# Nanobody design against D,D-heptose 1,7-bisphosphate phosphatase

Target, from Myxococcota: MTPALFLDRDGTLIVDVGYPRDPALVEPIPGAIAALRELQAAYKLVIISNQSGIGRGLITEAEAQAVHERVVSVFDAAGVTFAGAYYCPHAPDASCRCRKPAPGLLLDAAAALGIDLQRSVMVGDKASDLAAGRAAGCGRVIGFNLDDDGDGSERVGTWSALVRCL

Starting nanobody binder, numbered sequentially along its chain: QVQLVESGGGLVQPRGSLRLSCAASGFTGSIQHMSWYRQAPGKEREMVSTILIGTDDTNYSDSVKGRFTISRDNAKNTVYLHMNSLKPEDTAVYYCNAHGLFTSPWGQGTQVTVSS

In silico complex, binder last:
């Protein structure tokens, strides 16, 4: 079984534009591509993202798919390949098992892809990302541009800092 | 109206072989991977094997590694599970799962029974 780097998308891999529906607005966070080119030698790269705009009726599945495909295309052209992407499309009140901070997406990815959760890392820019990682049993959770709330979790402000602490 | 149809289950003797098939239809987006899971009576559903559609990379649970092979045809959206050296502990309902971006539908399952 292989360790994974579980990655929030909006605000971690790409600039957060709210309810993304336009692939033209996809913009990698500075340093993400360079860091992931290095890190993918040691980790399976897995996207874990809440996309409640779908369940709220603010974006269509086709629009969300086009954004996803643009993200994968931009990173793939730069030599970064994701092993998978796991999205929760539900509105916040839908009582699903997959919306972060629930661990369902990480657990599904780990089962399907043969991931060792205890050797894996969850990285995200929201407290719900870190909570999902802890609930899934990830060995580390790391806040990216996330204010320290005193919970003792690791924090980084840049992708180069993230590479150094892994 | 995404549909997954499993076939190929049945009764087989120990050390025998079976091939399961799963045909996927009705997807409007891309499928990232297809998987076989199984559920024995009184147990939780467990992953058996996965194939990534883009790279054809495969993954196997330790309990089936070296005995089972997942493959897909060039027409896409159809996967096979070639099961060799079958044991009574392989007795389960086998489910196909396709992982799209926003839905991950399951088939209805096909029973595999290995006589003891």
């Amino acid at each position: 079984m292989t360790p994974a780097l579980f990655l929030d998308r909006d605000g971690t891999l790409i600039v957060d534009v709210g309810y993304p529906r336009d692939p033209a607005l996809v913009e990698p966070i500075p340093g993400a591509i360079a860091a992931l080119r290095e890190l993918q030698a040691a980790y399976k790269l897995v996207i874990i993202s809440n996309q409640s705009g779908i369940g709220r009726g603010l974006i269509t599945e086709a629009e969300a798919q086009a954004v996803h495909e643009r993200v994968v295309s931009v990173f793939d052209a730069a030599g970064v390949t994701f092993a998978g992407a796991y999205y929760c499309p539900h509105a916040p009140d839908a009582s699903c098992r997959c919306r972060k901070p629930a661990p369902g997406l990480l657990l599904d990815a780990a089962a399907a892809l043969g991931i060792d959760l205890q050797r894996s890392v969850m990285v995200g820019d929201k407290a719900s990302d870190l909570a999902a990682g802890r609930a899934a049993g990830c060995g580390r959770v790391i806040g990216f541009n996330l204010d320290d709330d005193g919970d003792g979790s690791e924090r980084v402000g840049t992708w180069s800092a993230l590479v150094r602490c892994l | 109206q995404v549909q997954l149809v499993e076939s190929g289950g049945g009764l087989v003797q120990p050390r025998g072989s079976l091939r399961l098939s799963c045909a996927a239809s009705g997807f409007t987006g891309s499928i990232q991977h297809m998987s076989w899971y199984r559920q024995a009576p009184g147990k939780e559903r467990e992953m058996v094997s996965t194939i990534l559609i883009g790279t054809d990379d495969t993954n196997y649970s330790d309990s089936v590694k070296g005995r089972f092979t997942i493959s897909r045809d060039n027409a896409k959206n159809t996967v096979y599970l070639h099961m060799n050296s079958l044991k009574p502990e392989d007795t389960a309902v086998y489910y196909c799962n396709a992982h799209g971006l926003f839905t991950s539908p399951w088939g209805q399952g096909t029973q595999v029974t290995v006589s003891s």

Every structure and binding effect described here is computed, not measured.

## The three binding loops

Q: Binder His33 hydrogen-bonds to target Tyr86, and binder Thr50 to the backbone of target Ala112. Do H33Y and T50L improve predicted binding?

A: It appears not; binding worsens greatly. Both new side chains pack against the target, but both hydrogen bonds vanish, as does one from binder His99. Extra bulk seems a poor substitute for these polar links.

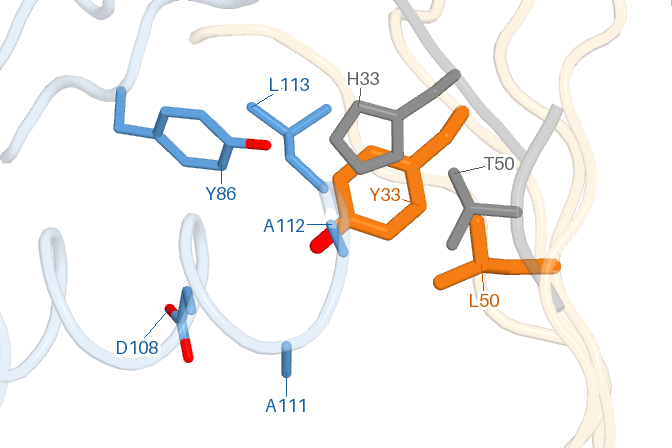
H33Y and T50L near target Tyr86 and Ala112, with old side chains gray, new ones orange and target residues blue. Here and below, any dashes link polar atoms that lie close in one sampled model; only those that persist from model to model count as bonds in the text.

Q: Binder Gly29 grazes target Gln65, while binder Leu101 and Phe102 pack around target Tyr87. With G29D, T50D, L101R and F102A, is a firmer hold predicted?

A: No, a far weaker one, with no reliable pose. Adding three charges while removing a ring probably disrupts nonpolar packing.

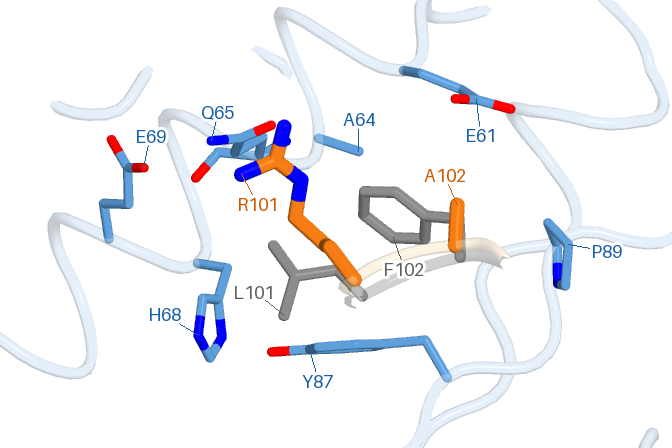
F102A and L101R, laid onto the parent's pose, near target Gln65, His68 and Tyr87.

Q: Binder Ser30 brushes target Gln65 and Glu69, and binder Asn59 rests on target Leu113. How does a variant with G29R, S30L, T50L and N59Q rank in predicted binding?

A: Below the parent sequence. Binder Leu30 gains packing on target Gln65, but binder Gln59 makes only glancing contact. Binder positions 50 and 99 again lose their hydrogen bonds, a plausible cause.

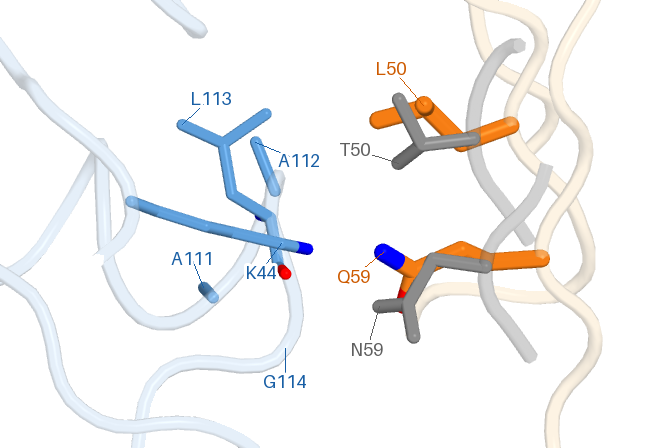
N59Q and T50L near target Ala112 and Leu113.

Q: Binder Leu101 touches target Gln65, His68 and Tyr87, while binder Phe102 also reaches target Ile54, Ala64 and Pro89. Do G29V, N59D, L101S and F102L raise predicted binding?

A: They don't; they lower it sharply, leaving no dependable pose. Smaller side chains at binder positions 101 and 102 may cover this patch poorly.

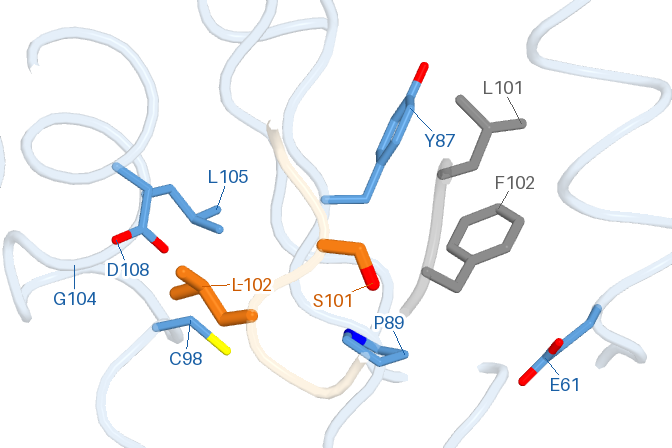
F102L and L101S, laid onto the parent's pose, near target Tyr87 and Pro89.

Q: Binder Thr28 and Ser30 skim target Gln65, and binder Thr50 bonds to the target backbone. Are T28W, S30R, T50Q and L101D predicted to improve the binder?

A: It appears not; binding is far worse and the pose uncertain. Burying aspartate in place of binder Leu101 would be costly, though four changes obscure the cause.

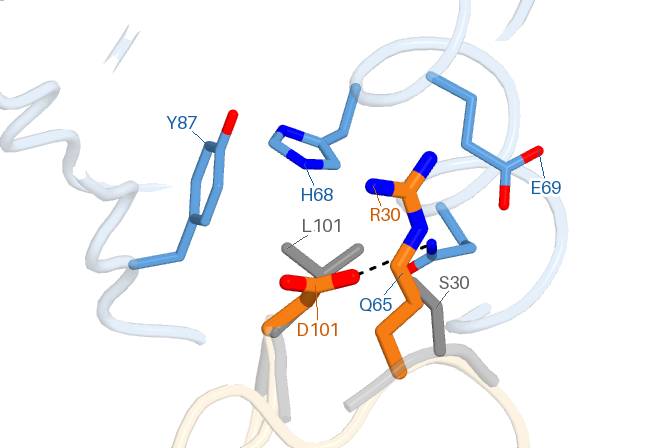
L101D and S30R near target Gln65, His68 and Tyr87.

Q: Binder Leu52 lies lightly against target Ala83 and Leu113, and binder Asn59 also meets target Leu113. With G29T, L52Y, N59V and F102M, is the modelled hold firmer?

A: No, about as firm as before, so the starting design remains the parent sequence. Binder Thr29 and Tyr52 add packing and Val59 retains it, while Met102 keeps only target Ile54, Ala64 and Pro89. Gains and losses may cancel.

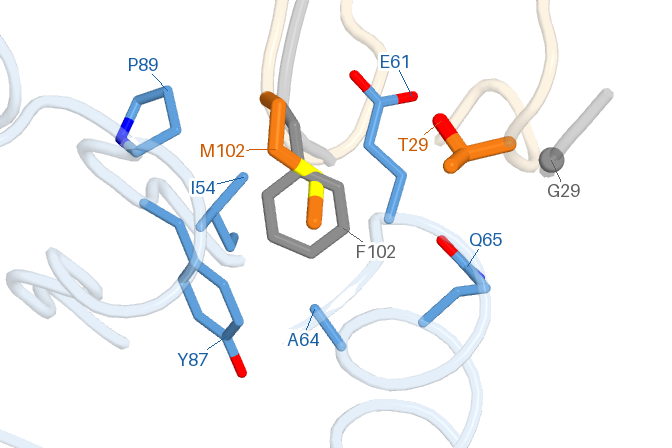
F102M and G29T near target Ile54, Gln65 and Pro89.

## CDR3 beside target Tyr86 and Tyr87

Q: Binder His99 packs on target Tyr86 and hydrogen-bonds to the backbone of target Ala85. Where does H99Q rank in predicted binding?

A: Above the parent sequence, which it replaces. Glutamine keeps the packing but drops that bond. Binder Leu101 now forms a backbone-to-backbone hydrogen bond with target Tyr87, and binder His33 packs on target Ala112. A more flexible side chain may let the loop settle against the target's strand.

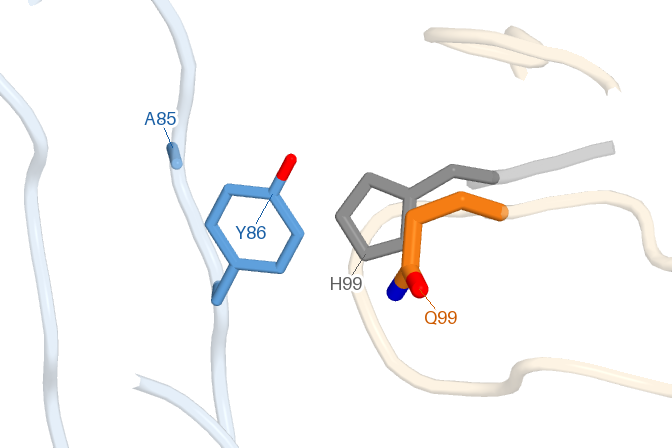
H99Q beside target Ala85 and Tyr86.

Q: Binder Leu101 and Phe102 both lean on target Gln65 and Tyr87. Do L101R and F102L raise predicted binding?

A: They don't; it falls steeply, and no convincing pose emerges. A charge in this nonpolar contact, the missing ring, or both could be responsible.

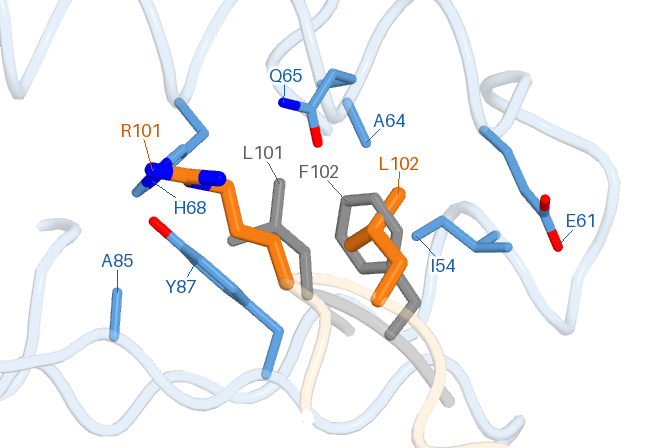
F102L and L101R near target Ile54, His68 and Tyr87.

Q: Binder Gly29 and Ser30 graze target Gln65, which binder Leu101 packs against. Do G29D, S30D, N59Q and L101Y improve predicted binding?

A: It appears not; little changes. Binder Tyr101 keeps the backbone bond and packs on target His68, Ala85 and Tyr87, suggesting a ring fits here. Binder Asp30 approaches the like-charged target Glu61, which may offset any gain.

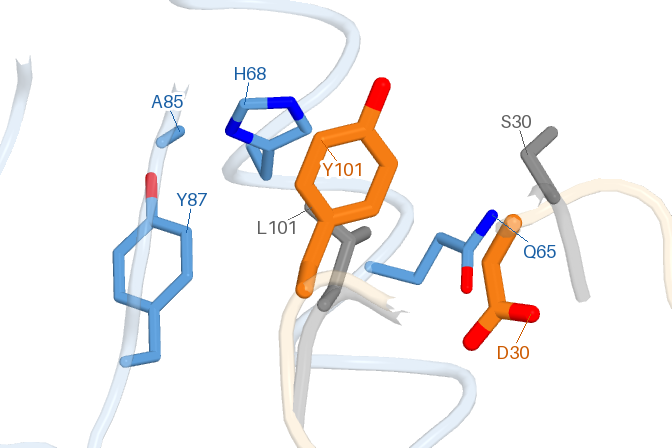
L101Y and S30D near target Gln65, His68 and Tyr87.

Q: Binder Ser30 hardly reaches target Gln65, and binder Gln99 packs on target Tyr86. With S30R and Q99R, is a firmer hold expected?

A: Yes, and both changes enter the parent sequence. Binder Arg99 keeps the packing and adds a salt bridge to target Asp108. Binder Arg30 finds no lasting contact, so the bridge is the likelier explanation, though neither change is tested alone.

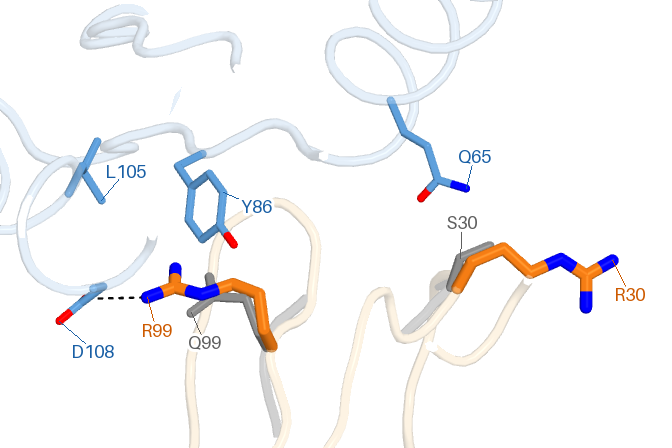
Q99R and S30R near target Gln65, Tyr86 and Asp108.

## Around target Leu113 and across to CDR3

Q: Binder Leu52 only brushes target Leu113. How does L52P rank in predicted binding?

A: Far below the parent sequence. Proline makes no steady contact. So small a loss hardly explains the drop; proline may instead distort the CDR2 backbone.

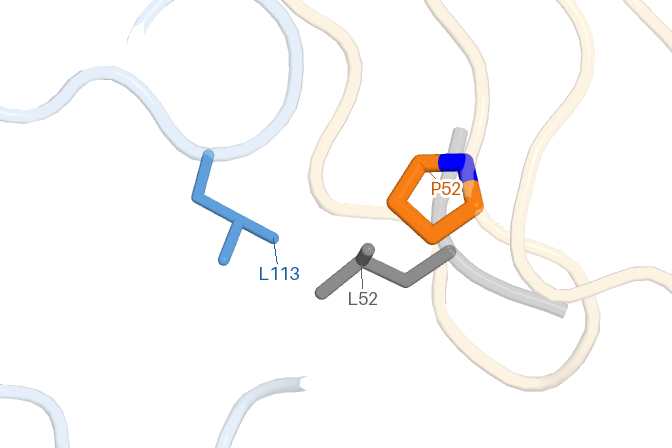
L52P near target Leu113.

Q: Binder His33 hydrogen-bonds to target Tyr86 and packs on target Ala112. Does H33F raise predicted binding?

A: It doesn't; it lowers it greatly. Phenylalanine packs on target Tyr86, Ala112 and Leu113 but cannot form the hydrogen bond. Together with the earlier tyrosine variant, this suggests histidine's compact, polar ring matters more than added packing.

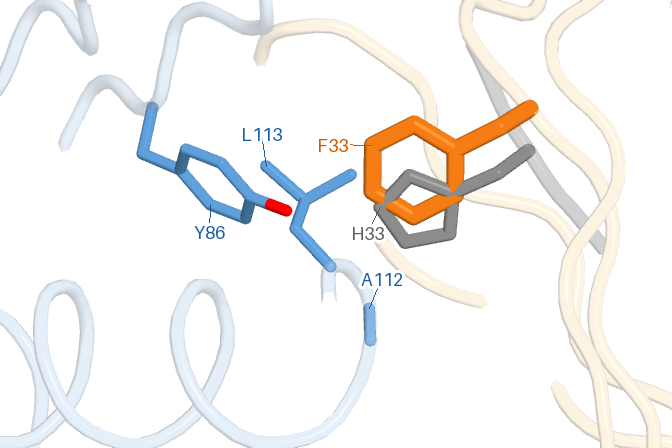
H33F among target Tyr86, Ala112 and Leu113.

Q: In the binder, Asn59 now just grazes target Leu113, Arg99 pairs with target Asp108, Gly100 has no stable contact, and Phe102 covers the patch around target Tyr87. Do N59I, R99K, G100L and F102Y improve predicted binding?

A: It appears so, and all four are carried forward. Binder Ile59 packs on target Leu113, a good nonpolar match, and binder Tyr102 retains most of the ring's contacts. Binder Lys99 stays on target Tyr86, while binder Leu100 makes no steady contact. The salt bridge and binder Leu101's backbone bond disappear, so the contacts do not fully explain the gain.

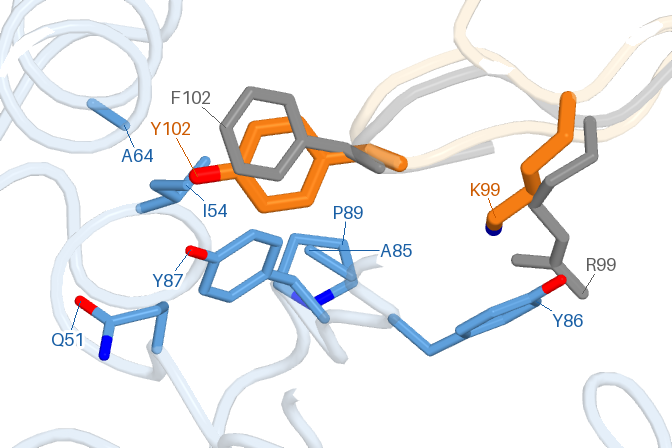
F102Y and R99K near target Ile54, Tyr86 and Tyr87.

Q: Binder Leu52 lightly touches target Ala83 and Leu113. With L52E, is the modelled hold firmer?

A: No, far weaker. Glutamate makes the same faint contacts, but probably pays for bringing a charge beside nonpolar residues.

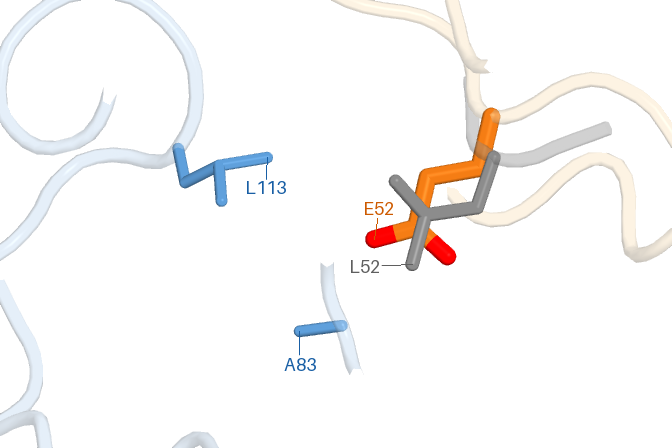
L52E near target Ala83 and Leu113.

Q: Binder Leu52 skirts target Ala83, and binder Tyr102 packs on target Ile54, Ala64, Tyr87 and Pro89. Where does a variant with L52Q and Y102M rank in predicted binding?

A: Level with the parent sequence, which stays. Binder Gln52 hydrogen-bonds to the backbone of target Ala83. Binder Met102 loses target Tyr87, while binder Leu101 regains its backbone bond there. Neutral glutamine seems easier to accommodate than glutamate.

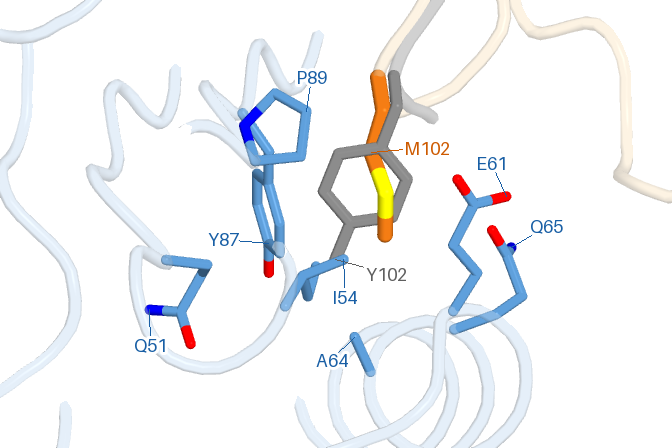
Y102M near target Ile54, Ala64 and Pro89.

Q: Binder Ser35 skims target Ala112, and binder Lys99 packs on target Tyr86. Do S35P and K99N raise predicted binding?

A: They don't; they lower it. Both positions keep their contacts and binder His33 gains some, but binder Gln32 and Met47 lose packing on target Ala85 and Ala111, respectively. Proline may strain the binder's strand, or asparagine may be too short.

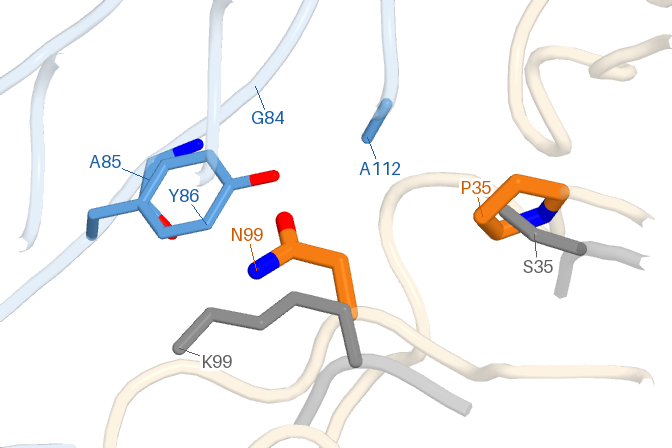
K99N and S35P near target Tyr86 and Ala112.

## The whole interface

The best design carries S30R, N59I, H99K, G100L and F102Y, and is predicted to bind far better than the start.

Final sequence: QVQLVESGGGLVQPRGSLRLSCAASGFTGRIQHMSWYRQAPGKEREMVSTILIGTDDTIYSDSVKGRFTISRDNAKNTVYLHMNSLKPEDTAVYYCNAKLLYTSPWGQGTQVTVSS

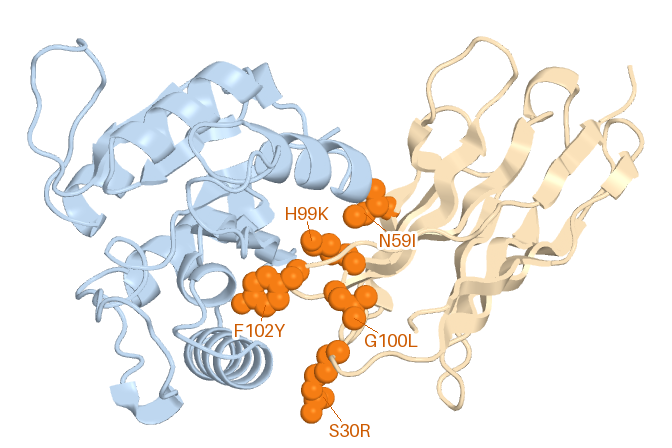
The final complex, with target pale blue, binder pale orange and side chains differing from the start as orange spheres.

The predictions favor large, uncharged side chains at binder positions 101 and 102, covering target Ile54, Ala64, His68, Tyr87 and Pro89. Leucine and tyrosine, respectively, fill these roles, with tyrosine at 101 and methionine at 102 apparently tolerated. They also favor keeping three hydrogen bonds: binder His33 to target Tyr86, and binder Gln32 and Thr50 to the backbone of target Ala85 and Ala112. A long, polar or basic side chain suits binder position 99 beside target Tyr86, while nonpolar binder Met47 and Ile59 meet target Ala111 and Leu113.

On the binder, the clearest changes to avoid are phenylalanine at 33 and proline or glutamate at 52. Charged or small residues at 101, leucine at 50 and proline at 35 also look unfavorable, though they appear only alongside other changes.